A nanobody against a HicB-like antitoxin

How does a protein grip a surface that is both acidic and oily? This site, on a bacterial HicB-like antitoxin, offers a helix where glutamates lie among hydrophobic side chains, and beside it a strand whose backbone can form hydrogen bonds. A binder has to cover the nonpolar parts while making up for any water it strips from the polar ones.

Target sequence: MRQVIIYPGEDGYWIAQCPSLPPCISQGKTKKEAIANIKEAIELYLEVLQEEDREIPEDQIETVTVNI

Starting nanobody: EVQLVESGGGVVQPGGSLRLSCAASGFTLRVPRSYWYRQAAGIERELIASITHRGRTDYVDSVKGRFTISRDNSENTMYLQMNSLRAEDTGLYYCAKKQTDLDLDEERILVGSAVWGQGTLVTVSS

Computed backbone of the complex, before any changes:
């Protein structure tokens, strides 16, 4: 399981990113589409890491709220 | 410019076979998955098969064992072999891929919107 962040981008698109796998980015016209697309980006990146015998990072992401 | 063109549709009797093709052009980077969808009249498009970059395949239960997705060595053409066709398989068949920007030197993998072909019609009737 991997944590994903999702937020609005430009022109009504949604952006998803995977902080534990920084190269993975997606966009979609809906949140659901952006989530589906980030899953595909993660799948491809993990295959690349495996092909290159690179270590797969552990997901250790935590979210916190801070006062400004 | 990216394009997908389906071909190979036609009229066939129940129990018959067809082989659909999907020619891709303009994709500068490989994609994580490629898809076949179909659409019968009055129904939403239904995902029926997919194939990953490494060649793993997935099928919806209604076509499993009858349909086979594959691609050629160049990865520019993907196929759907359809056997034991039934009247329920009648519809417009689409291939789809998602726009993908892959730059491993910059460690960037962006997956974006789907690109669709125009579709190829399959009619199964006696």
């Amino acid at each position: 399981m991997r944590q994903v962040i999702i937020y609005p981008g430009e022109d009504g698109y949604w952006i998803a990113q995977c902080p534990s796998l920084p190269p993975c980015i997606s966009q979609g016209k809906t949140k659901k589409e952006a989530i589906a697309n980030i899953k595909e980006a993660i799948e491809l990146y993990l295959e690349v890491l495996q092909e290159e015998d690179r270590e797969i990072p552990e997901d250790q992401i935590e979210t916190v709220t801070v006062n400004i | 410019e990216v394009q997908l063109v389906e071909s190979g549709g036609g009229v066939v009797q129940p129990g018959g076979s067809l082989r659909l093709s999907c020619a891709a052009s303009g994709f500068t980077l490989r994609v994580p998955r490629s898809y076949w969808y179909r659409q019968a009249a009055g129904i939403e498009r239904e995902l029926i098969a997919s194939i990953t970059h490494r060649g793993r395949t997935d099928y919806v239960d209604s076509v499993k064992g009858r349909f086979t997705i594959s691609r050629d060595n160049s990865e520019n053409t993907m196929y759907l072999q359809m056997n034991s066709l039934r009247a329920e398989d009648t519809g417009l068949y689409y291939c789809a891929k998602k726009q993908t920007d892959l730059d491993l030197d910059e460690e960037r993998i962006l997956v974006g919107s789907a690109v669709w072909g125009q579709g190829t019609l399959v009619t199964v009737s006696s």

All structures and effects here are computational, with each verdict decided by a prediction rather than an experiment. Residues are numbered sequentially along each chain, not by an antibody scheme. Each step compares one binder mutation with the reference, the best design so far, beginning with the starting nanobody.

Step 1. Is the Leu110 to Ser variant predicted to hold the target more tightly?

Result: Seemingly not; its grip loosens. Leu110, in the binder's CDR3 loop, rests against Ile25 and Ser26 of the target's strand. A small polar serine probably covers that surface poorly, though the variant cannot be placed reliably.

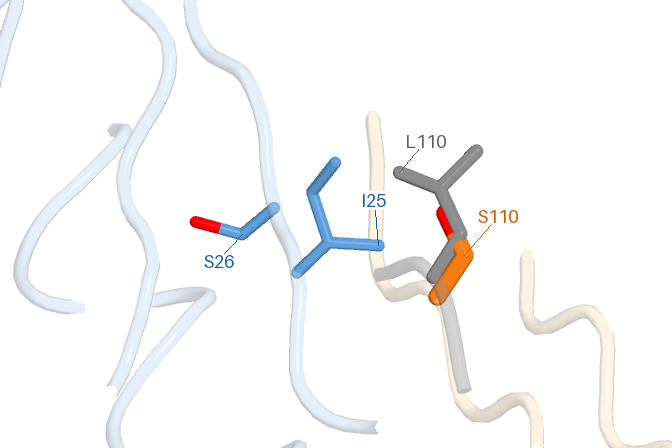
Leu110 to Ser, with the old side chain gray, the new one orange, and target Ile25 and Ser26 blue. In every panel, a dashed line is a polar contact in that particular model; only those that persist from model to model count as bonds in the text.

Step 2. With Gly112 to Asn, is predicted binding stronger or weaker?

Result: Weaker. The backbone of this CDR3 glycine hydrogen-bonds to target Asn37. Adding a side chain may crowd that approach, but there is no dependable structure to confirm it.

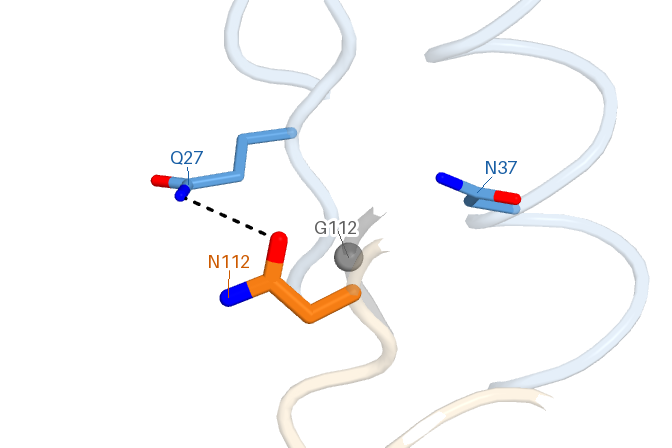
Gly112 to Asn, with target Gln27 and Asn37.

Step 3. Is computed complex formation favoured or disfavoured by Ala114 to Val?

Result: Disfavoured. Ala114, in CDR3, makes no lasting contact with the target, and the variant's placement is uncertain, so contacts do not explain the loss.

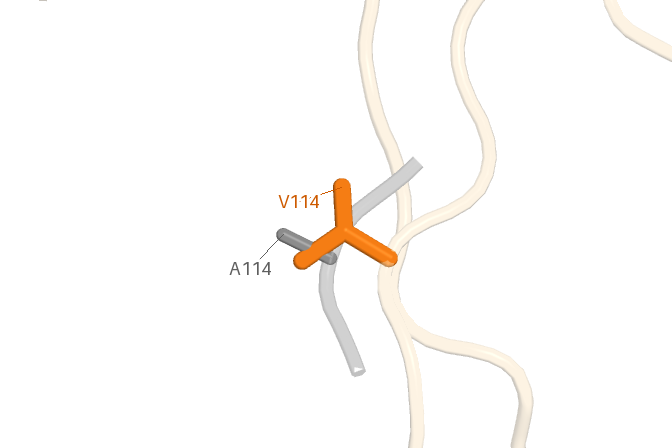
Ala114 to Val, with no target residue near enough to draw.

Step 4. After His53 to Arg, is the nanobody expected to bind more or less avidly?

Result: Apparently neither; binding looks unchanged. His53, in CDR2, only grazes target Glu47 and Glu51. Arginine forms salt bridges with them and leans on target Leu44, but the cost of pulling charges from water may cancel the benefit. The starting design remains the reference.

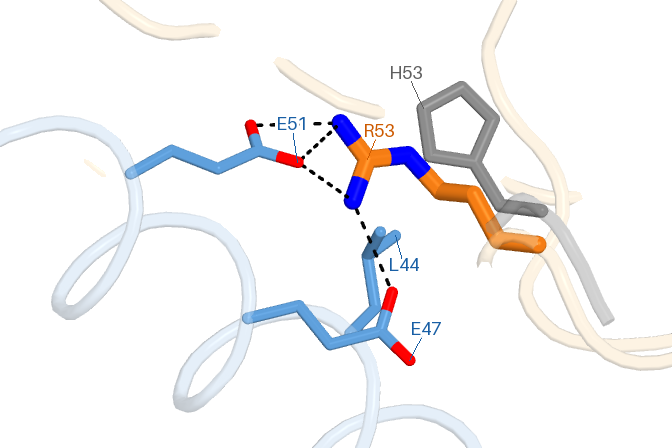
His53 to Arg, with target Leu44, Glu47 and Glu51.

Step 5. Does the Pro32 to Gly variant hold on more tightly in the prediction?

Result: Seemingly yes, by a wide margin, and it becomes the reference. The CDR1 proline sits against target Glu40 and Leu44, whereas glycine hardly reaches Leu44. Elsewhere, binder Val31 settles on target Leu44, binder Thr52 hydrogen-bonds to target Glu47, and binder Arg54 lies against target Glu51, although binder Arg30 loses its salt bridge to that glutamate. Removing the rigid ring may let the loops fit the helix better.

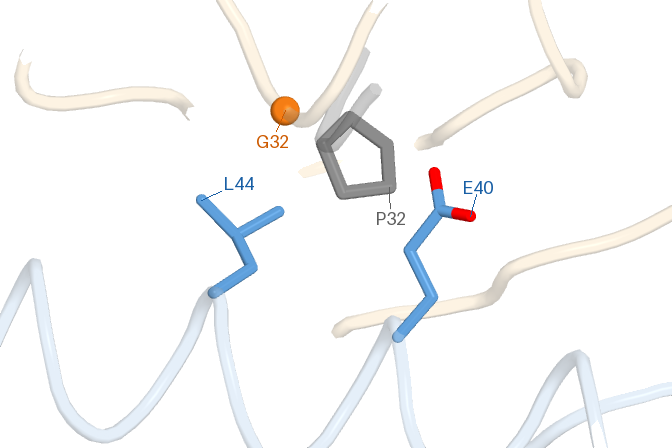
Pro32 to Gly, with target Glu40 and Leu44.

Step 6. Which word suits the modelled binding of Glu107 to Asp, stronger or weaker?

Result: Neither; about equal. Either acid at this CDR3 position touches target Pro23. The shorter aspartate gives up a hydrogen bond to target Tyr45, which appears to matter little.

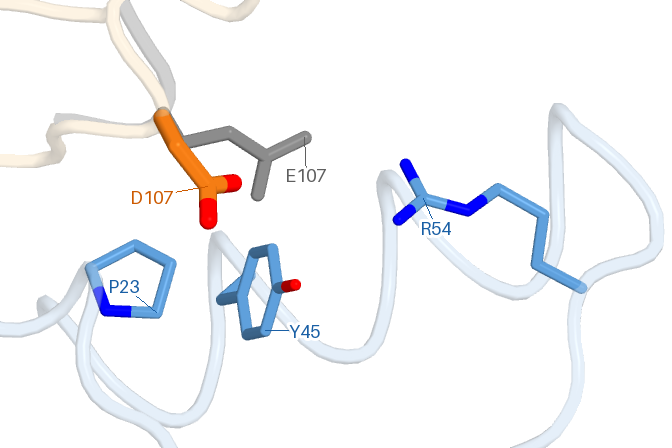
Glu107 to Asp, with the target's Pro23, Tyr45 and Arg54.

Step 7. Is Arg56 to Tyr predicted to favour or disfavour the complex?

Result: Neither; formation is essentially unaffected. In CDR2, arginine's glancing contact with target Glu43 gives way to tyrosine's glancing contact with target Glu47, so little seems to be at stake.

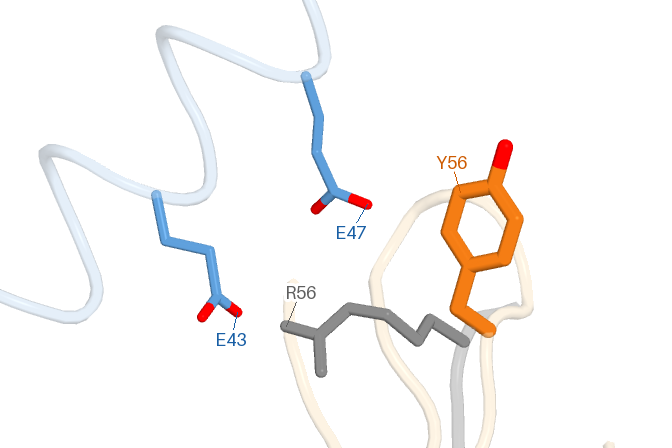
Arg56 to Tyr, with target Glu43 and Glu47.

Step 8. After Lys98 to Tyr, does the modelled nanobody bind more or less avidly?

Result: Far less avidly, it seems. Lys98, in CDR3, lies against target Asn37 and Glu40, hydrogen-bonding to the first and forming a salt bridge with the second. Tyrosine merely rests on Asn37, and some packing elsewhere is lost too. Losing a well-placed positive charge is a likely cause, and a new bridge from binder Arg54 to target Glu51 does not compensate.

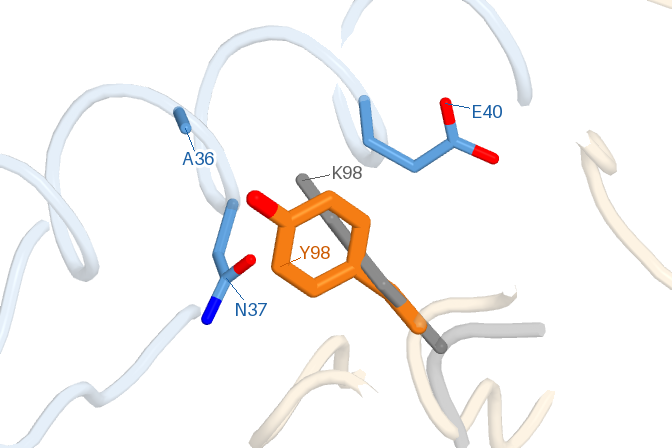
Lys98 to Tyr, with target Ala36, Asn37 and Glu40.

Step 9. Is the His53 to Tyr variant expected to grip the target more tightly?

Result: Seemingly yes, and Tyr53 joins Gly32 in the reference. Histidine by now touches target Leu44 and Glu47. Tyrosine extends that coverage to target Val48 and Glu51, hydrogen-bonds to Glu51 and makes a backbone hydrogen bond with Glu47. Binder Arg30 regains its salt bridge, while binder Val31 and Leu102 lose some packing. A large ring with a polar tip plausibly suits this partly oily, partly acidic patch, though arginine's test on an earlier reference allows no direct comparison.

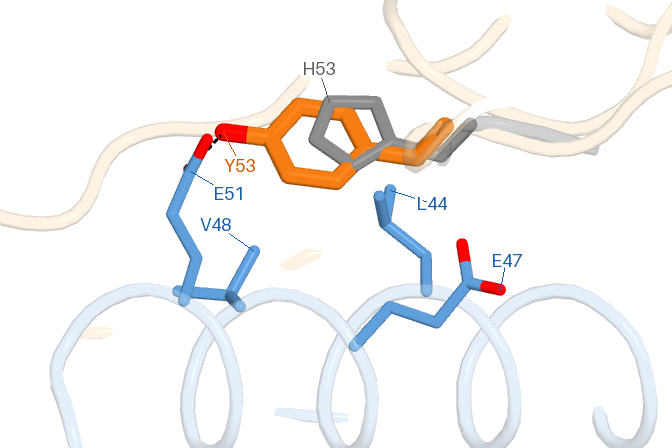
His53 to Tyr, with target Leu44, Glu47, Val48 and Glu51.

Step 10. Does Arg108 to Phe make computed binding stronger or weaker?

Result: Much weaker. This CDR3 arginine only brushes target Pro23, and no trustworthy arrangement emerges for the variant. So slight a contact leaves the large loss unexplained.

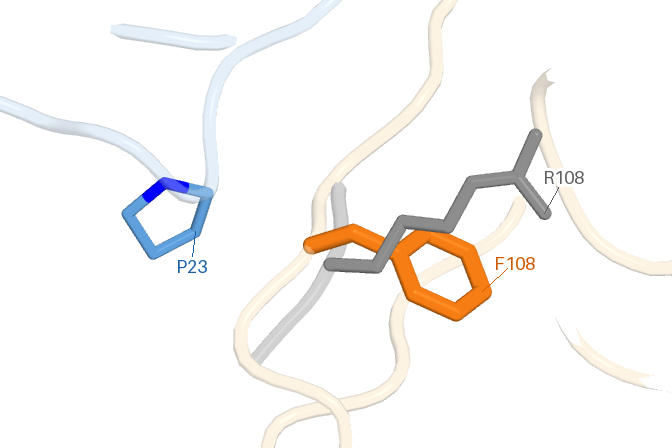
Arg108 to Phe, with target Pro23.

Step 11. Is the modelled complex favoured or disfavoured by Tyr35 to Glu?

Result: Disfavoured. Tyr35, in CDR1, presses against target Glu40 and hydrogen-bonds to it. Glutamate instead brings a negative charge close to that acid, and the two probably repel.

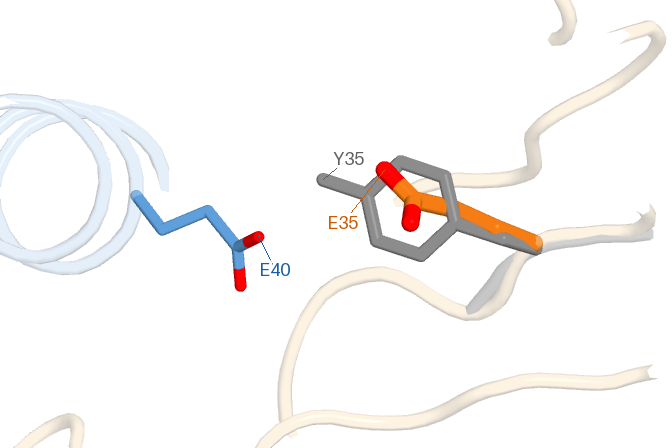
Tyr35 to Glu, with target Glu40.

Step 12. After Tyr35 to Ala, is binding predicted to be more or less avid?

Result: Less avid, it seems. Alanine loses the contact with target Glu40 and finds no steady replacement. Since it carries no charge, the loss suggests that tyrosine's ring and hydroxyl do more than avoid repulsion.

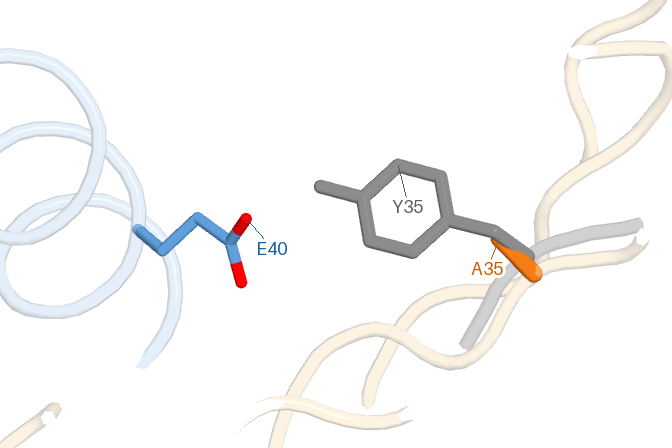
Tyr35 to Ala, with target Glu40.

Step 13. On the current reference, does Leu110 to Ser tighten the predicted hold?

Result: Seemingly not; the grip loosens. Leucine now spans target Ile25, Ser26 and Gln27, while serine reaches only Ile25. Neighbouring binder Val111 loses its backbone pairing with target Ile25 and Gln27, though it gains a hydrogen bond to Ser26. Leucine may therefore help keep CDR3 aligned with the strand.

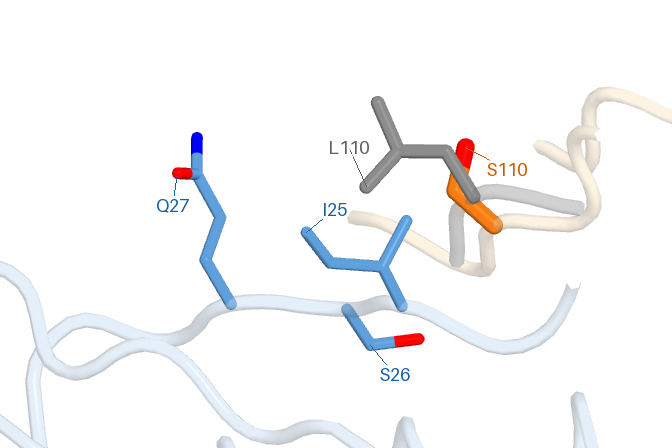
Leu110 to Ser, with target Ile25, Ser26 and Gln27.

Step 14. Stronger or weaker: how does Arg56 to Lys leave the expected binding?

Result: Neither; about equal. In this reference arginine forms a salt bridge with target Glu43, whereas lysine has no consistent partner. Binder Leu102 gains contact with target Val48, so the bridge is either worth little or offset.

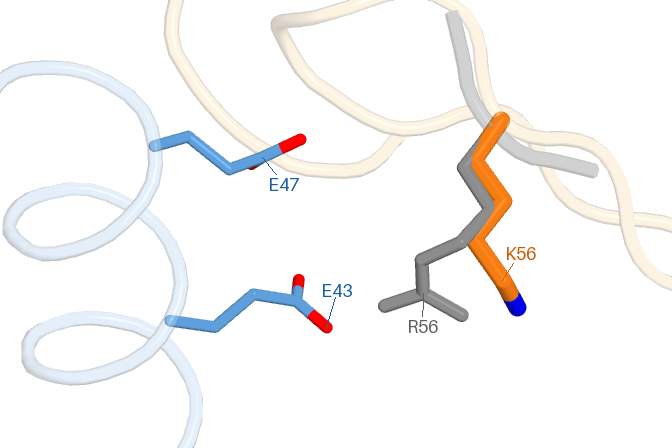
Arg56 to Lys, with target Glu43 and Glu47.

Step 15. Does Leu110 to Gln favour or disfavour predicted complex formation?

Result: It disfavours it. Glutamine, like serine, keeps only the contact with target Ile25, and binder Val111 again loses its backbone pairing. That a longer polar residue also falls short suggests a need for leucine's nonpolar, branched shape.

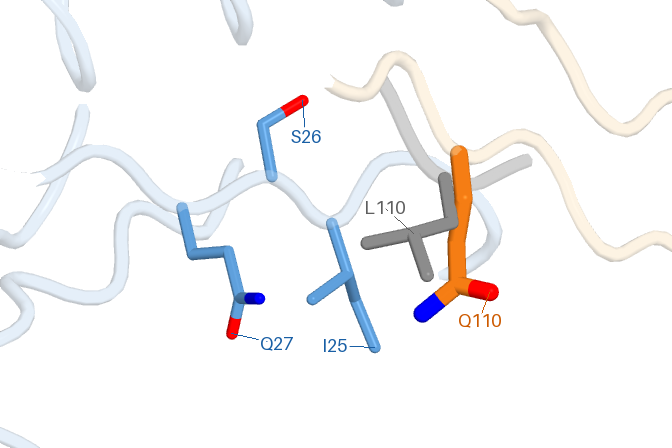
Leu110 to Gln, with target Ile25, Ser26 and Gln27.

Step 16. After Ile109 to Phe, is the nanobody computed to bind more or less avidly?

Result: Far less avidly, it seems. Ile109, in CDR3, pairs its backbone with target Pro23 and Ile25 and nestles its side chain among target Ala41, Leu44 and Tyr45. Phenylalanine may be too bulky for that space, although the variant's structure is too uncertain to tell.

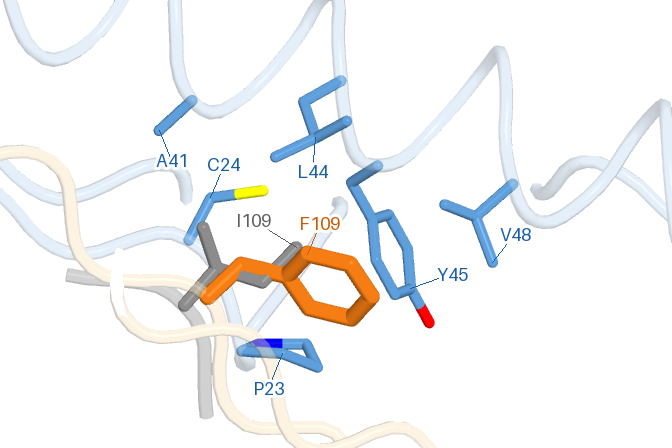
Ile109 to Phe, with target residues including Pro23, Ala41, Leu44 and Tyr45.

Step 17. Does the Val31 to Asp variant have a tighter modelled hold on the target?

Result: Seemingly yes, and the mutation is carried forward. At this CDR1 position, valine and aspartate alike only skim target Leu44. Binder Leu102 gains packing against that leucine, which hints at an indirect effect, but aspartate's own contacts do not explain the gain.

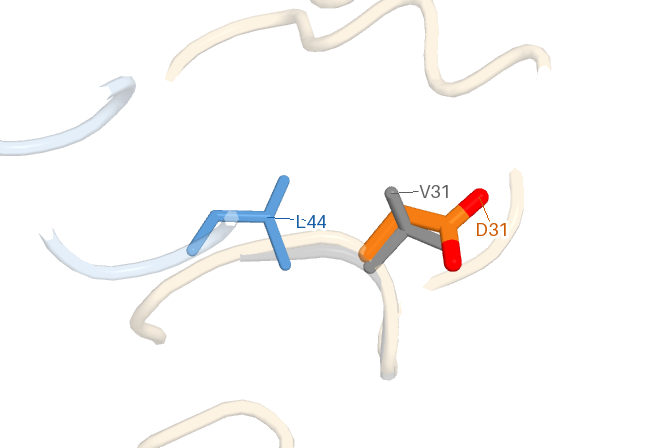
Val31 to Asp, with target Leu44.

Step 18. With Arg108 to Thr, is predicted binding stronger or weaker?

Result: Neither; about equal, so arginine stays. Threonine has the same faint contact with target Pro23. The positive charge thus looks dispensable, and the loss with phenylalanine more likely reflects something about its bulky aromatic ring.

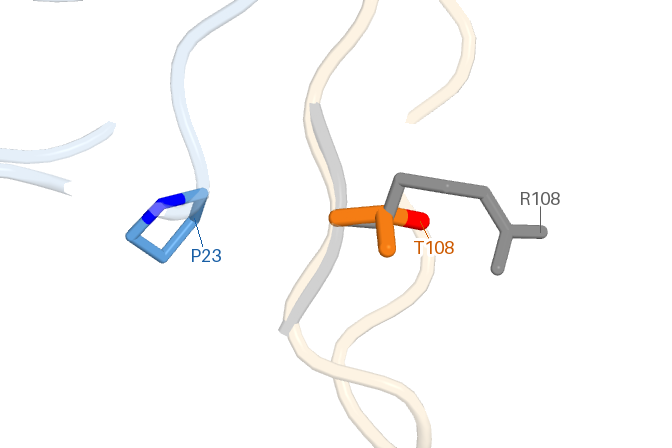
Arg108 to Thr, with target Pro23.

Which design ranks highest overall? It carries Val31 to Asp, Pro32 to Gly and His53 to Tyr. It is predicted to bind far better than the start, and its interface is modelled with confidence.

Final nanobody: EVQLVESGGGVVQPGGSLRLSCAASGFTLRDGRSYWYRQAAGIERELIASITYRGRTDYVDSVKGRFTISRDNSENTMYLQMNSLRAEDTGLYYCAKKQTDLDLDEERILVGSAVWGQGTLVTVSS

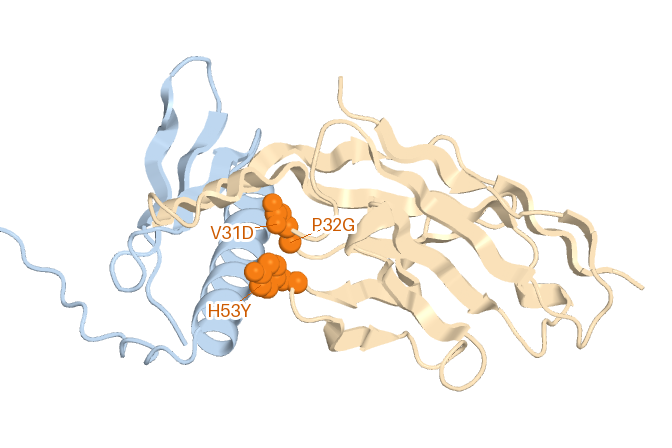
The final complex, with the target pale blue, the binder pale orange and the side chains that differ from the start as orange spheres.

What does this target want from a binder? The predictions favour a CDR3 that pairs its backbone with the target's strand and carries aliphatic side chains: binder Ile109 and Val111 against the helix, and Leu110 over the strand. They also favour keeping the nearby Gly112 and Ala114 small.

Along the helix, they favour well-placed partners for the acids. Binder Lys98 offers target Glu40 a positive charge, binder Tyr35 offers it a hydrogen bond, and binder Tyr53 combines packing with hydrogen bonding from target Leu44 to Glu51. In CDR1, glycine is strongly preferred to proline at 32, and aspartate is preferred to valine at 31, apparently for indirect reasons.

The binder changes to avoid, by these predictions, are polar residues at 110, phenylalanine at 108 or 109, tyrosine at 98, and an acid or a tiny side chain at 35. Binder positions 56 and 107 tolerate the substitutions tried, and extra salt bridges, as with arginine at 53, do not guarantee better predicted binding.